Researcher: This site on a bacterial peroxiredoxin mixes hydrophobic side chains with an acidic one and exposed backbone, so a binder must cover greasy surface while accommodating polar groups.

The target sequence is: MVPLMQPHRSIVLHLHGDSFARRYQVASHAITAAASGAEVLVILWFEGLTRWVNGSFDEPVGADDGAVAERLGVLGLPPPSVMLAEARALGARIAACETAVRLAGLDPDELGAEVDERPGLQEILERELRADLVLYV

The starting minibinder, 67 residues long, is: GHEALVYTISEMIDELEGDSSLDAIAIFHRMYEIIIGMLNDPDISPENRAKAEVLKARAEAYLRRNP

Computed backbone of the complex, before any changes:
Amino acid sequence: MVPLMQPHRSIVLHLHGDSFARRYQVASHAITAAASGAEVLVILWFEGLTRWVNGSFDEPVGADDGAVAERLGVLGLPPPSVMLAEARALGARIAACETAVRLAGLDPDELGAEVDERPGLQEILERELRADLVLYV
Amino acid sequence: GHEALVYTISEMIDELEGDSSLDAIAIFHRMYEIIIGMLNDPDISPENRAKAEVLKARAEAYLRRNP
């Protein structure tokens, strides 16, 4: 066996923005990285976290965002919620920082089905320092 | 379902099938496992099954060329 180049390296993806296009970009990166064999951690913040938990992950924000969502539909491309769910089925982990859950006004007891991990900031920093790629979107 | 996986794997194969690097080979082995998993899922739609069969053949051809 050749030495592993570690194609299953660790990738951390932060979703901070609340546009459909940003949700698409994070979801698209997540499913591609998971299909490539990488370890994937998706950390959801603020509106992205709320939308994932409440089932509105595919809802556009504003007219420009709506145009992107419309074109995705015309092209027959999968929506962000489906891509992220399928990435998760491949082993990608959905995380929410404990503080972000509180700032979003969400009940931590209601996150179990939608969120795999609730790391504190110290654990997030450790994961980032060991990751091969960290993206903020 | 399997819509996003079929789409994503098709795009990845399009990008990688001419790439003979060890990294590309490892990715193809991972994709092959995923394709087989989809084909073994009893809930796969007939449309997605047909697409996955095409992806399977493409991945097998690549892996034969890059043992």

How do they meet?

Modeller: Every structure and binding outcome here is computed rather than measured. The binder's first helix lies against target residues including Ile31, Leu77, Pro78 and Glu86. Its second helix meets target Ala35, Ser36, Gly37 and Leu90. Each mutant is compared with the parent sequence, meaning the best design so far.

Researcher: What is expected from the binder changes L5I and D23T together?

Modeller: Binding likely improves, and this mutant becomes the parent sequence. In the first helix, Ile5 keeps leucine's backbone hydrogen bond to target Glu86 and its packing against Glu86 and Leu90, but loses Ile31. Position 23, in the second helix, has no lasting contact either way, while binder His29 gains one with target Val2. These contacts don't clearly explain the gain or single out either change.

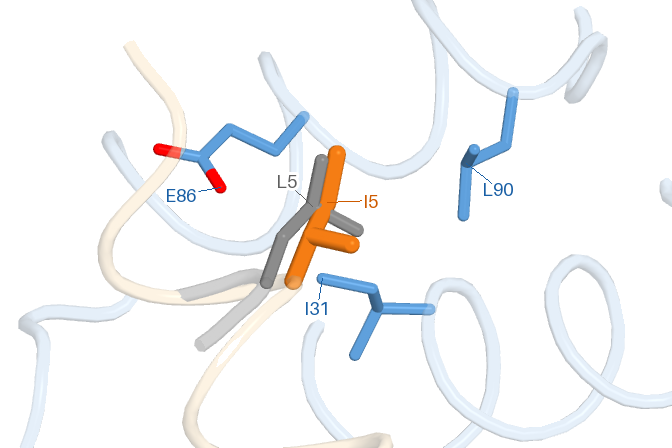
L5I, with the old side chain gray, the new one orange, and target Ile31, Glu86 and Leu90 blue. In every panel, a dashed line is a polar contact in that particular model; the discussion ignores those that don't recur across predictions.

Researcher: Could I27V boost predicted binding?

Modeller: No, it likely stays level, so Ile27 remains. Valine still rests against target Ser36 from the second helix, suggesting that a slightly smaller branched side chain suffices. Binder His29 loses its contact with target Val2.

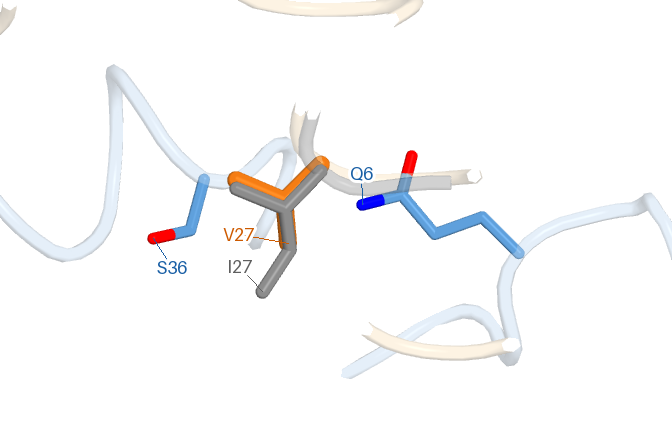
I27V beside target Gln6 and Ser36.

Researcher: Is the H2N, I27W mutant predicted to bind less well than the parent sequence?

Modeller: Yes, far less well. Asn2, in the binder's opening loop, keeps histidine's backbone hydrogen bond to target Glu86, and Trp27 still touches target Ser36, but the binder shifts position. The bulky indole may fit poorly, though its effect isn't isolated. Neither change is kept.

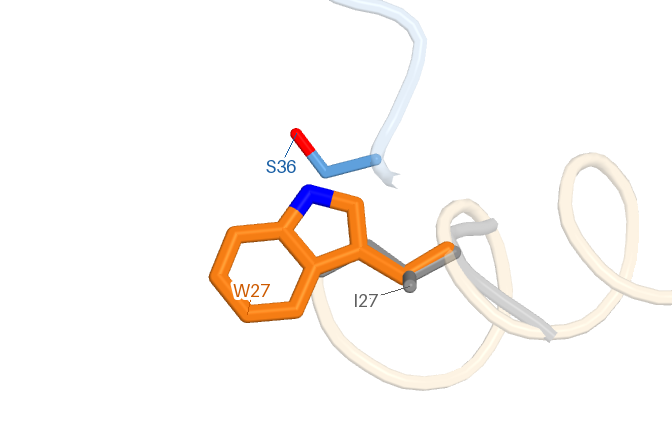
I27W beside target Ser36.

Researcher: True or false: E3R strengthens modelled binding.

Modeller: True, and Arg3 joins the parent sequence. Glutamate at this first-helix position makes a backbone hydrogen bond to target Glu86. Arginine keeps it, adds hydrogen bonds to the backbone of target Gly76 and Leu77, and lies against Pro78. Its long reach to that loop may help, as may removing a negative charge near Glu86. Elsewhere, binder Ala26 gains contact with target Gln6, while binder His29 leaves target Val2.

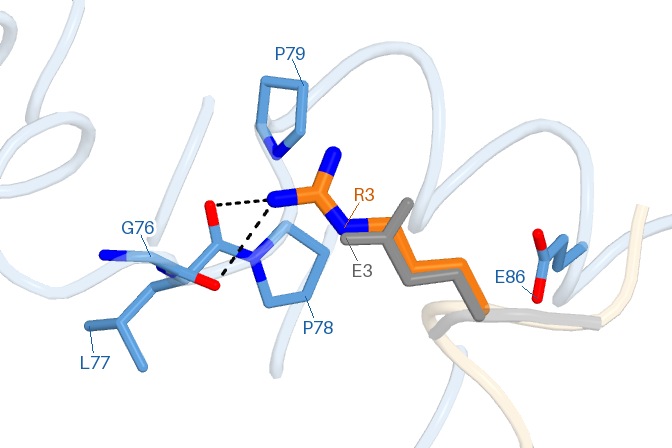
E3R with target Gly76, Leu77, Pro78 and Glu86.

Researcher: Is R30L a gain or a loss, in your view?

Modeller: A large predicted loss, so Arg30 stays. From the second helix, arginine hydrogen-bonds to the backbone of target Ala34 and Leu90 and touches Gly37. With leucine, the binder has no reliable placement. Leucine's side chain cannot donate hydrogen bonds, which plausibly explains the loss.

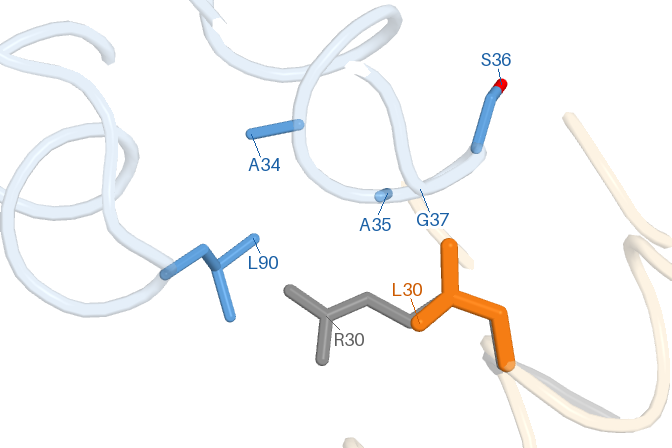
R30L overlaid on the parent pose, with target Ala34, Gly37 and Leu90.

Researcher: What is the expected outcome of L22F with R30W?

Modeller: Binding is likely much impaired, and both are dropped. In the parent's second helix, Leu22 touches target Leu4 and Arg30 bridges two stretches of target backbone. The mutant's position is uncertain. Tryptophan probably cannot reproduce that bridge, though Phe22 may also contribute.

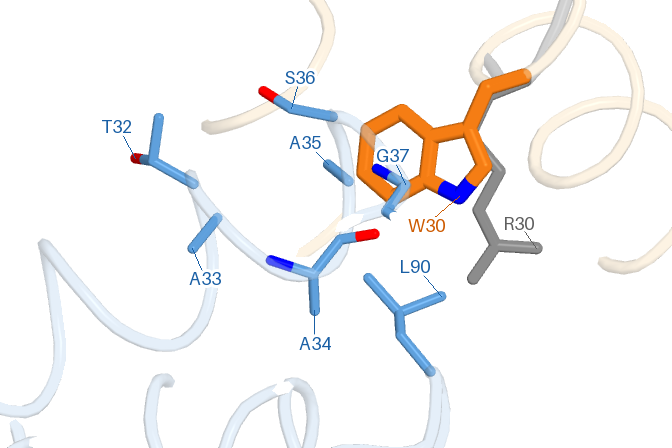
R30W overlaid on the parent pose, with target Ala34, Gly37 and Leu90.

Researcher: Could Y7T with A26M raise predicted affinity?

Modeller: No, it likely falls sharply, so the parent sequence stands. Tyr7, in the first helix, covers target Leu77 and Pro78, and Ala26, in the second, touches target Gln6. No dependable bound arrangement emerges for the mutant. Lost aromatic packing, crowding by methionine, or both could be responsible.

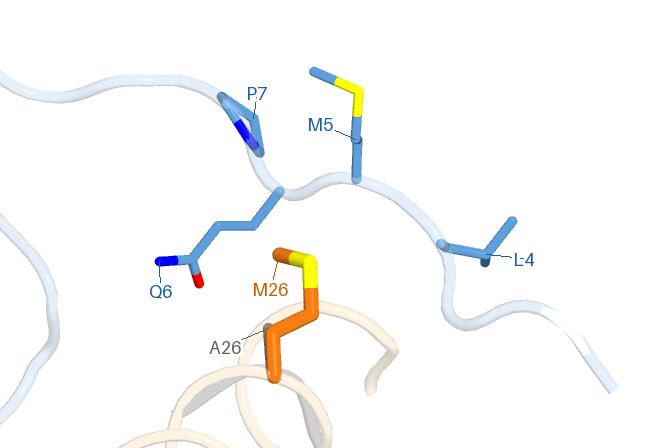
A26M overlaid on the parent pose, with target Leu4, Met5, Gln6 and Pro7.

Researcher: Is R30A expected to bind less well than the parent sequence?

Modeller: Yes, far less well, and it is discarded. The mutant cannot be placed with confidence. Alanine removes arginine's bonds to target Ala34 and Leu90 without adding bulk, so lost interactions seem a better explanation than crowding.

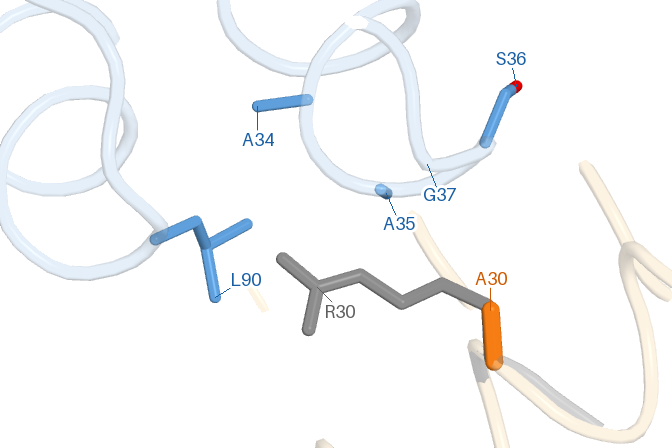
R30A overlaid on the parent pose, with target Ala34, Gly37 and Leu90.

Researcher: True or false: I27T with R30E strengthens predicted binding.

Modeller: False; it is predicted to weaken greatly, and neither is kept. The mutant has no settled pose. Threonine puts a polar group where Ile27 meets target Ser36, and glutamate cannot donate Arg30's hydrogen bonds to target carbonyls. Losing arginine is probably enough, leaving threonine's effect unknown.

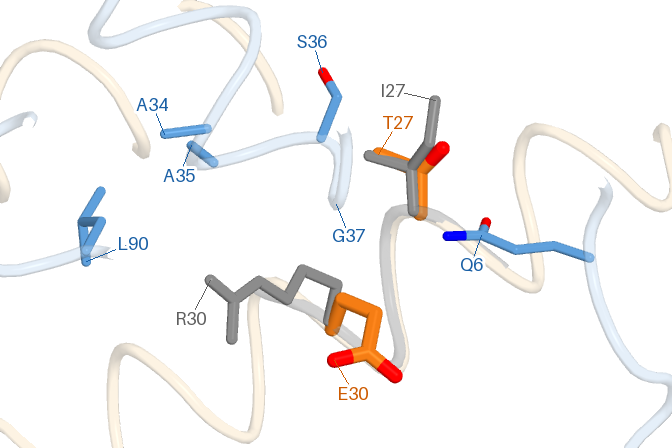
R30E and I27T overlaid on the parent pose, with target Ala34, Ser36 and Leu90.

Researcher: Would you call H2Y with R3E a gain or a loss?

Modeller: Seemingly neither; predicted binding is about level, and the parent sequence stays. Tyr2 only grazes target Glu86, where His2 makes a backbone hydrogen bond. Glu3 keeps its own backbone bond to Glu86 but brings like charges together and gives up arginine's contacts with the target loop. Binder Met12 gains contact with target Thr32. Since E3R alone is favorable, tyrosine may offset its reversal, though the contacts don't show how.

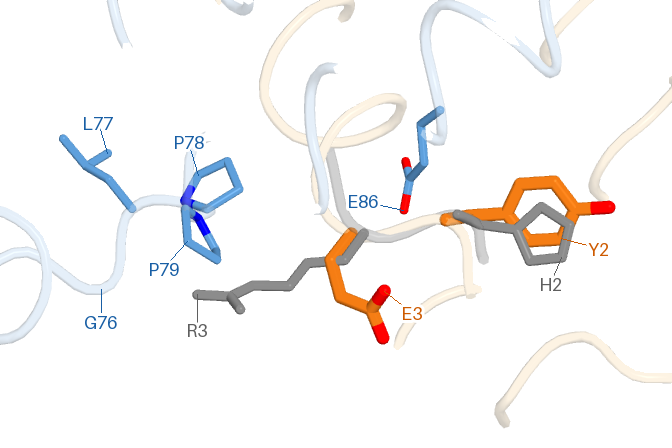
R3E and H2Y with target Gly76, Leu77, Pro78 and Glu86.

Researcher: What is the forecast for A26L with R30Q?

Modeller: Binding is likely far weaker, so neither carries forward. The parent's Ala26 touches target Gln6 and its Arg30 bonds to target backbone, but the mutant finds no convincing fit. Glutamine can donate hydrogen bonds, yet is shorter than arginine and uncharged, while leucine may crowd Gln6. Either could matter.

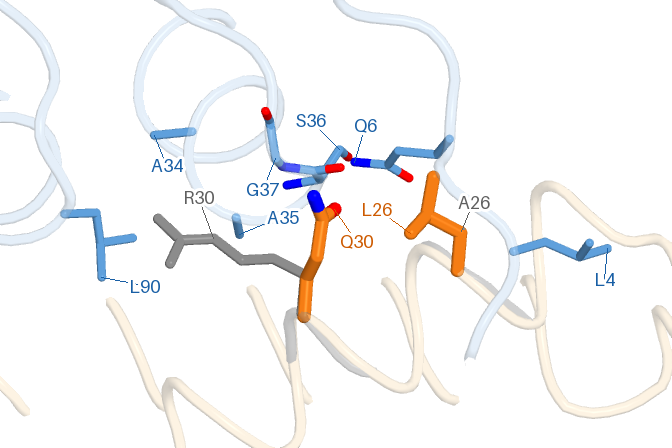
R30Q and A26L overlaid on the parent pose, with target Gln6, Ala34 and Leu90.

Researcher: Could Y7K with A26L boost modelled binding?

Modeller: No, it likely drops steeply, and both are set aside. The mutant's placement is unreliable even with Arg30 present. Lysine removes the ring covering target Leu77 and Pro78, and leucine adds bulk beside target Gln6. Positions 7 and 26 again change together, so their effects can't be separated.

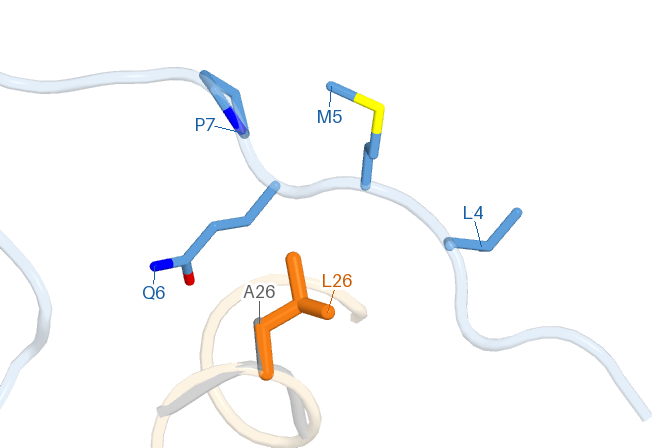
A26L overlaid on the parent pose, with target Leu4, Met5, Gln6 and Pro7.

Researcher: With Arg3 now in the parent sequence, is I27V predicted to bind less well?

Modeller: No, about as well, and Ile27 is retained. Valine again preserves the contact with target Ser36, which binder Arg30 now also touches. Isoleucine's extra carbon appears dispensable.

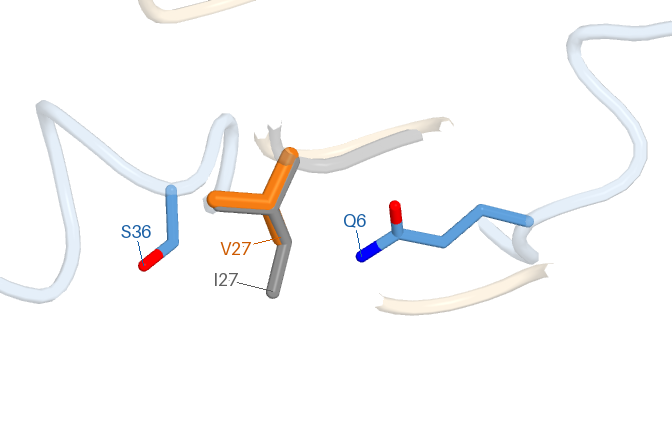
I27V beside target Gln6 and Ser36.

Researcher: True or false: G1Y with R30S strengthens computed binding.

Modeller: False; it is expected to be much weaker, and the parent sequence stands. Gly1, at the binder's tip, only brushes target Glu86, whereas Arg30 bonds to target Ala34 and Leu90. The mutant has no trustworthy pose. Serine is probably too short to span that gap, though Tyr1 can't be cleared.

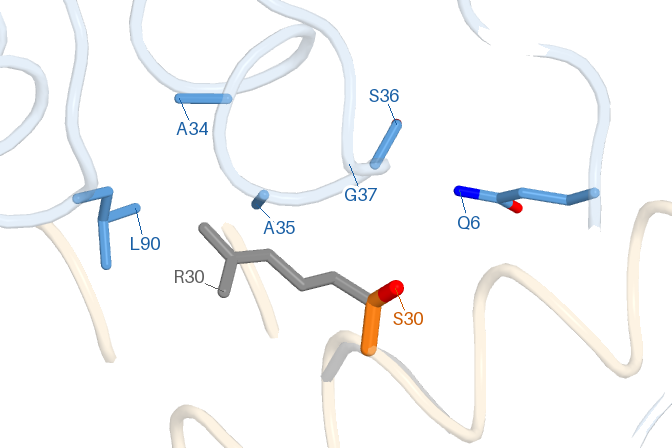
R30S overlaid on the parent pose, with target Ala34, Gly37 and Leu90.

Researcher: Is H2Y with L22E a gain or a loss?

Modeller: A predicted gain, and both enter the parent sequence. Tyr2 trades histidine's backbone hydrogen bond to target Glu86 for a glancing touch. Glu22 loses leucine's packing against target Leu4 and makes no persistent contact. The contacts don't explain the improvement, and neither change can take the credit alone.

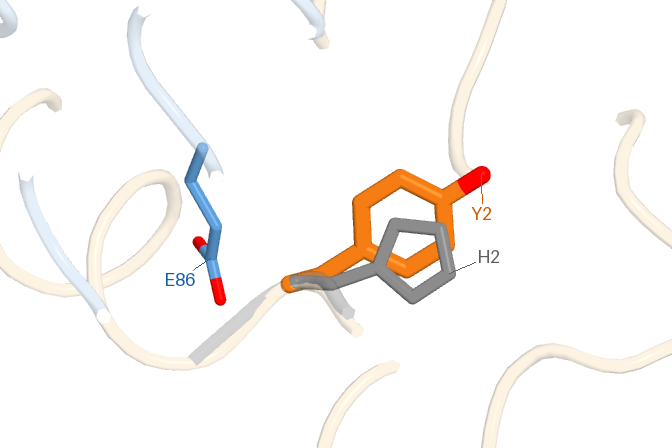
H2Y beside target Glu86.

Researcher: What is expected of M12A with I27A?

Modeller: Binding is likely severely impaired, and neither is adopted. In the parent, Met12 reaches from the first helix across target Thr32, Ala35 and Ser36, and Ile27 also meets Ser36. The mutant lacks a well-defined bound position. Two alanines probably leave this patch poorly covered, though their shares are unknown.

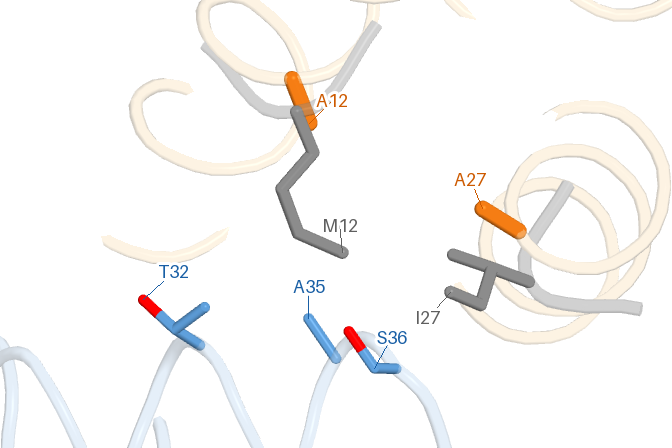
M12A and I27A with target Thr32, Ala35 and Ser36.

Researcher: Which design comes out best overall?

Modeller: The one carrying H2Y, E3R, L5I, L22E and D23T, which is predicted to bind far better than the start, with a confidently modelled interface.

Its sequence is: GYRAIVYTISEMIDELEGDSSETAIAIFHRMYEIIIGMLNDPDISPENRAKAEVLKARAEAYLRRNP

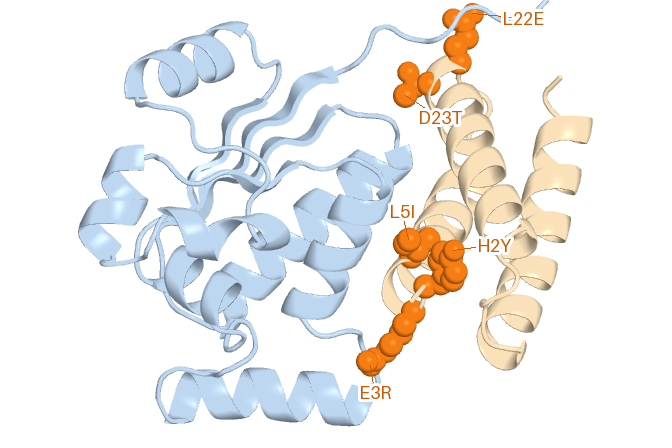
The whole final complex, with the target pale blue, the binder pale orange and side chains that differ from the start as orange spheres.

Researcher: What does this target want from a binder?

Modeller: The predictions favor hydrophobic packing flanked by arginines that reach target backbone. Binder Arg30, bridging target Ala34 and Leu90, has the clearest support: every mutant lacking it fares far worse, including those with no other change. Binder Arg3 helps at the target's Gly76 to Pro78 loop, although glutamate is tolerated there alongside Tyr2.

In the modelled interface, binder Ala4 and Ile5 make backbone hydrogen bonds to target Glu86, while binder Thr8 and Ile34 add packing. Evidence from paired changes favors keeping aromatic Tyr7 over target Leu77 and Pro78, long nonpolar Met12 over target Thr32, Ala35 and Ser36, and small Ala26 beside target Gln6. Binder position 27 accepts isoleucine or valine. Tyr2 with Glu22 is favored for unclear reasons.

The predictions argue against replacing Arg30 and, less separably, against losing Tyr7 while enlarging Ala26, trimming Met12 and Ile27 together, or placing tryptophan at position 27.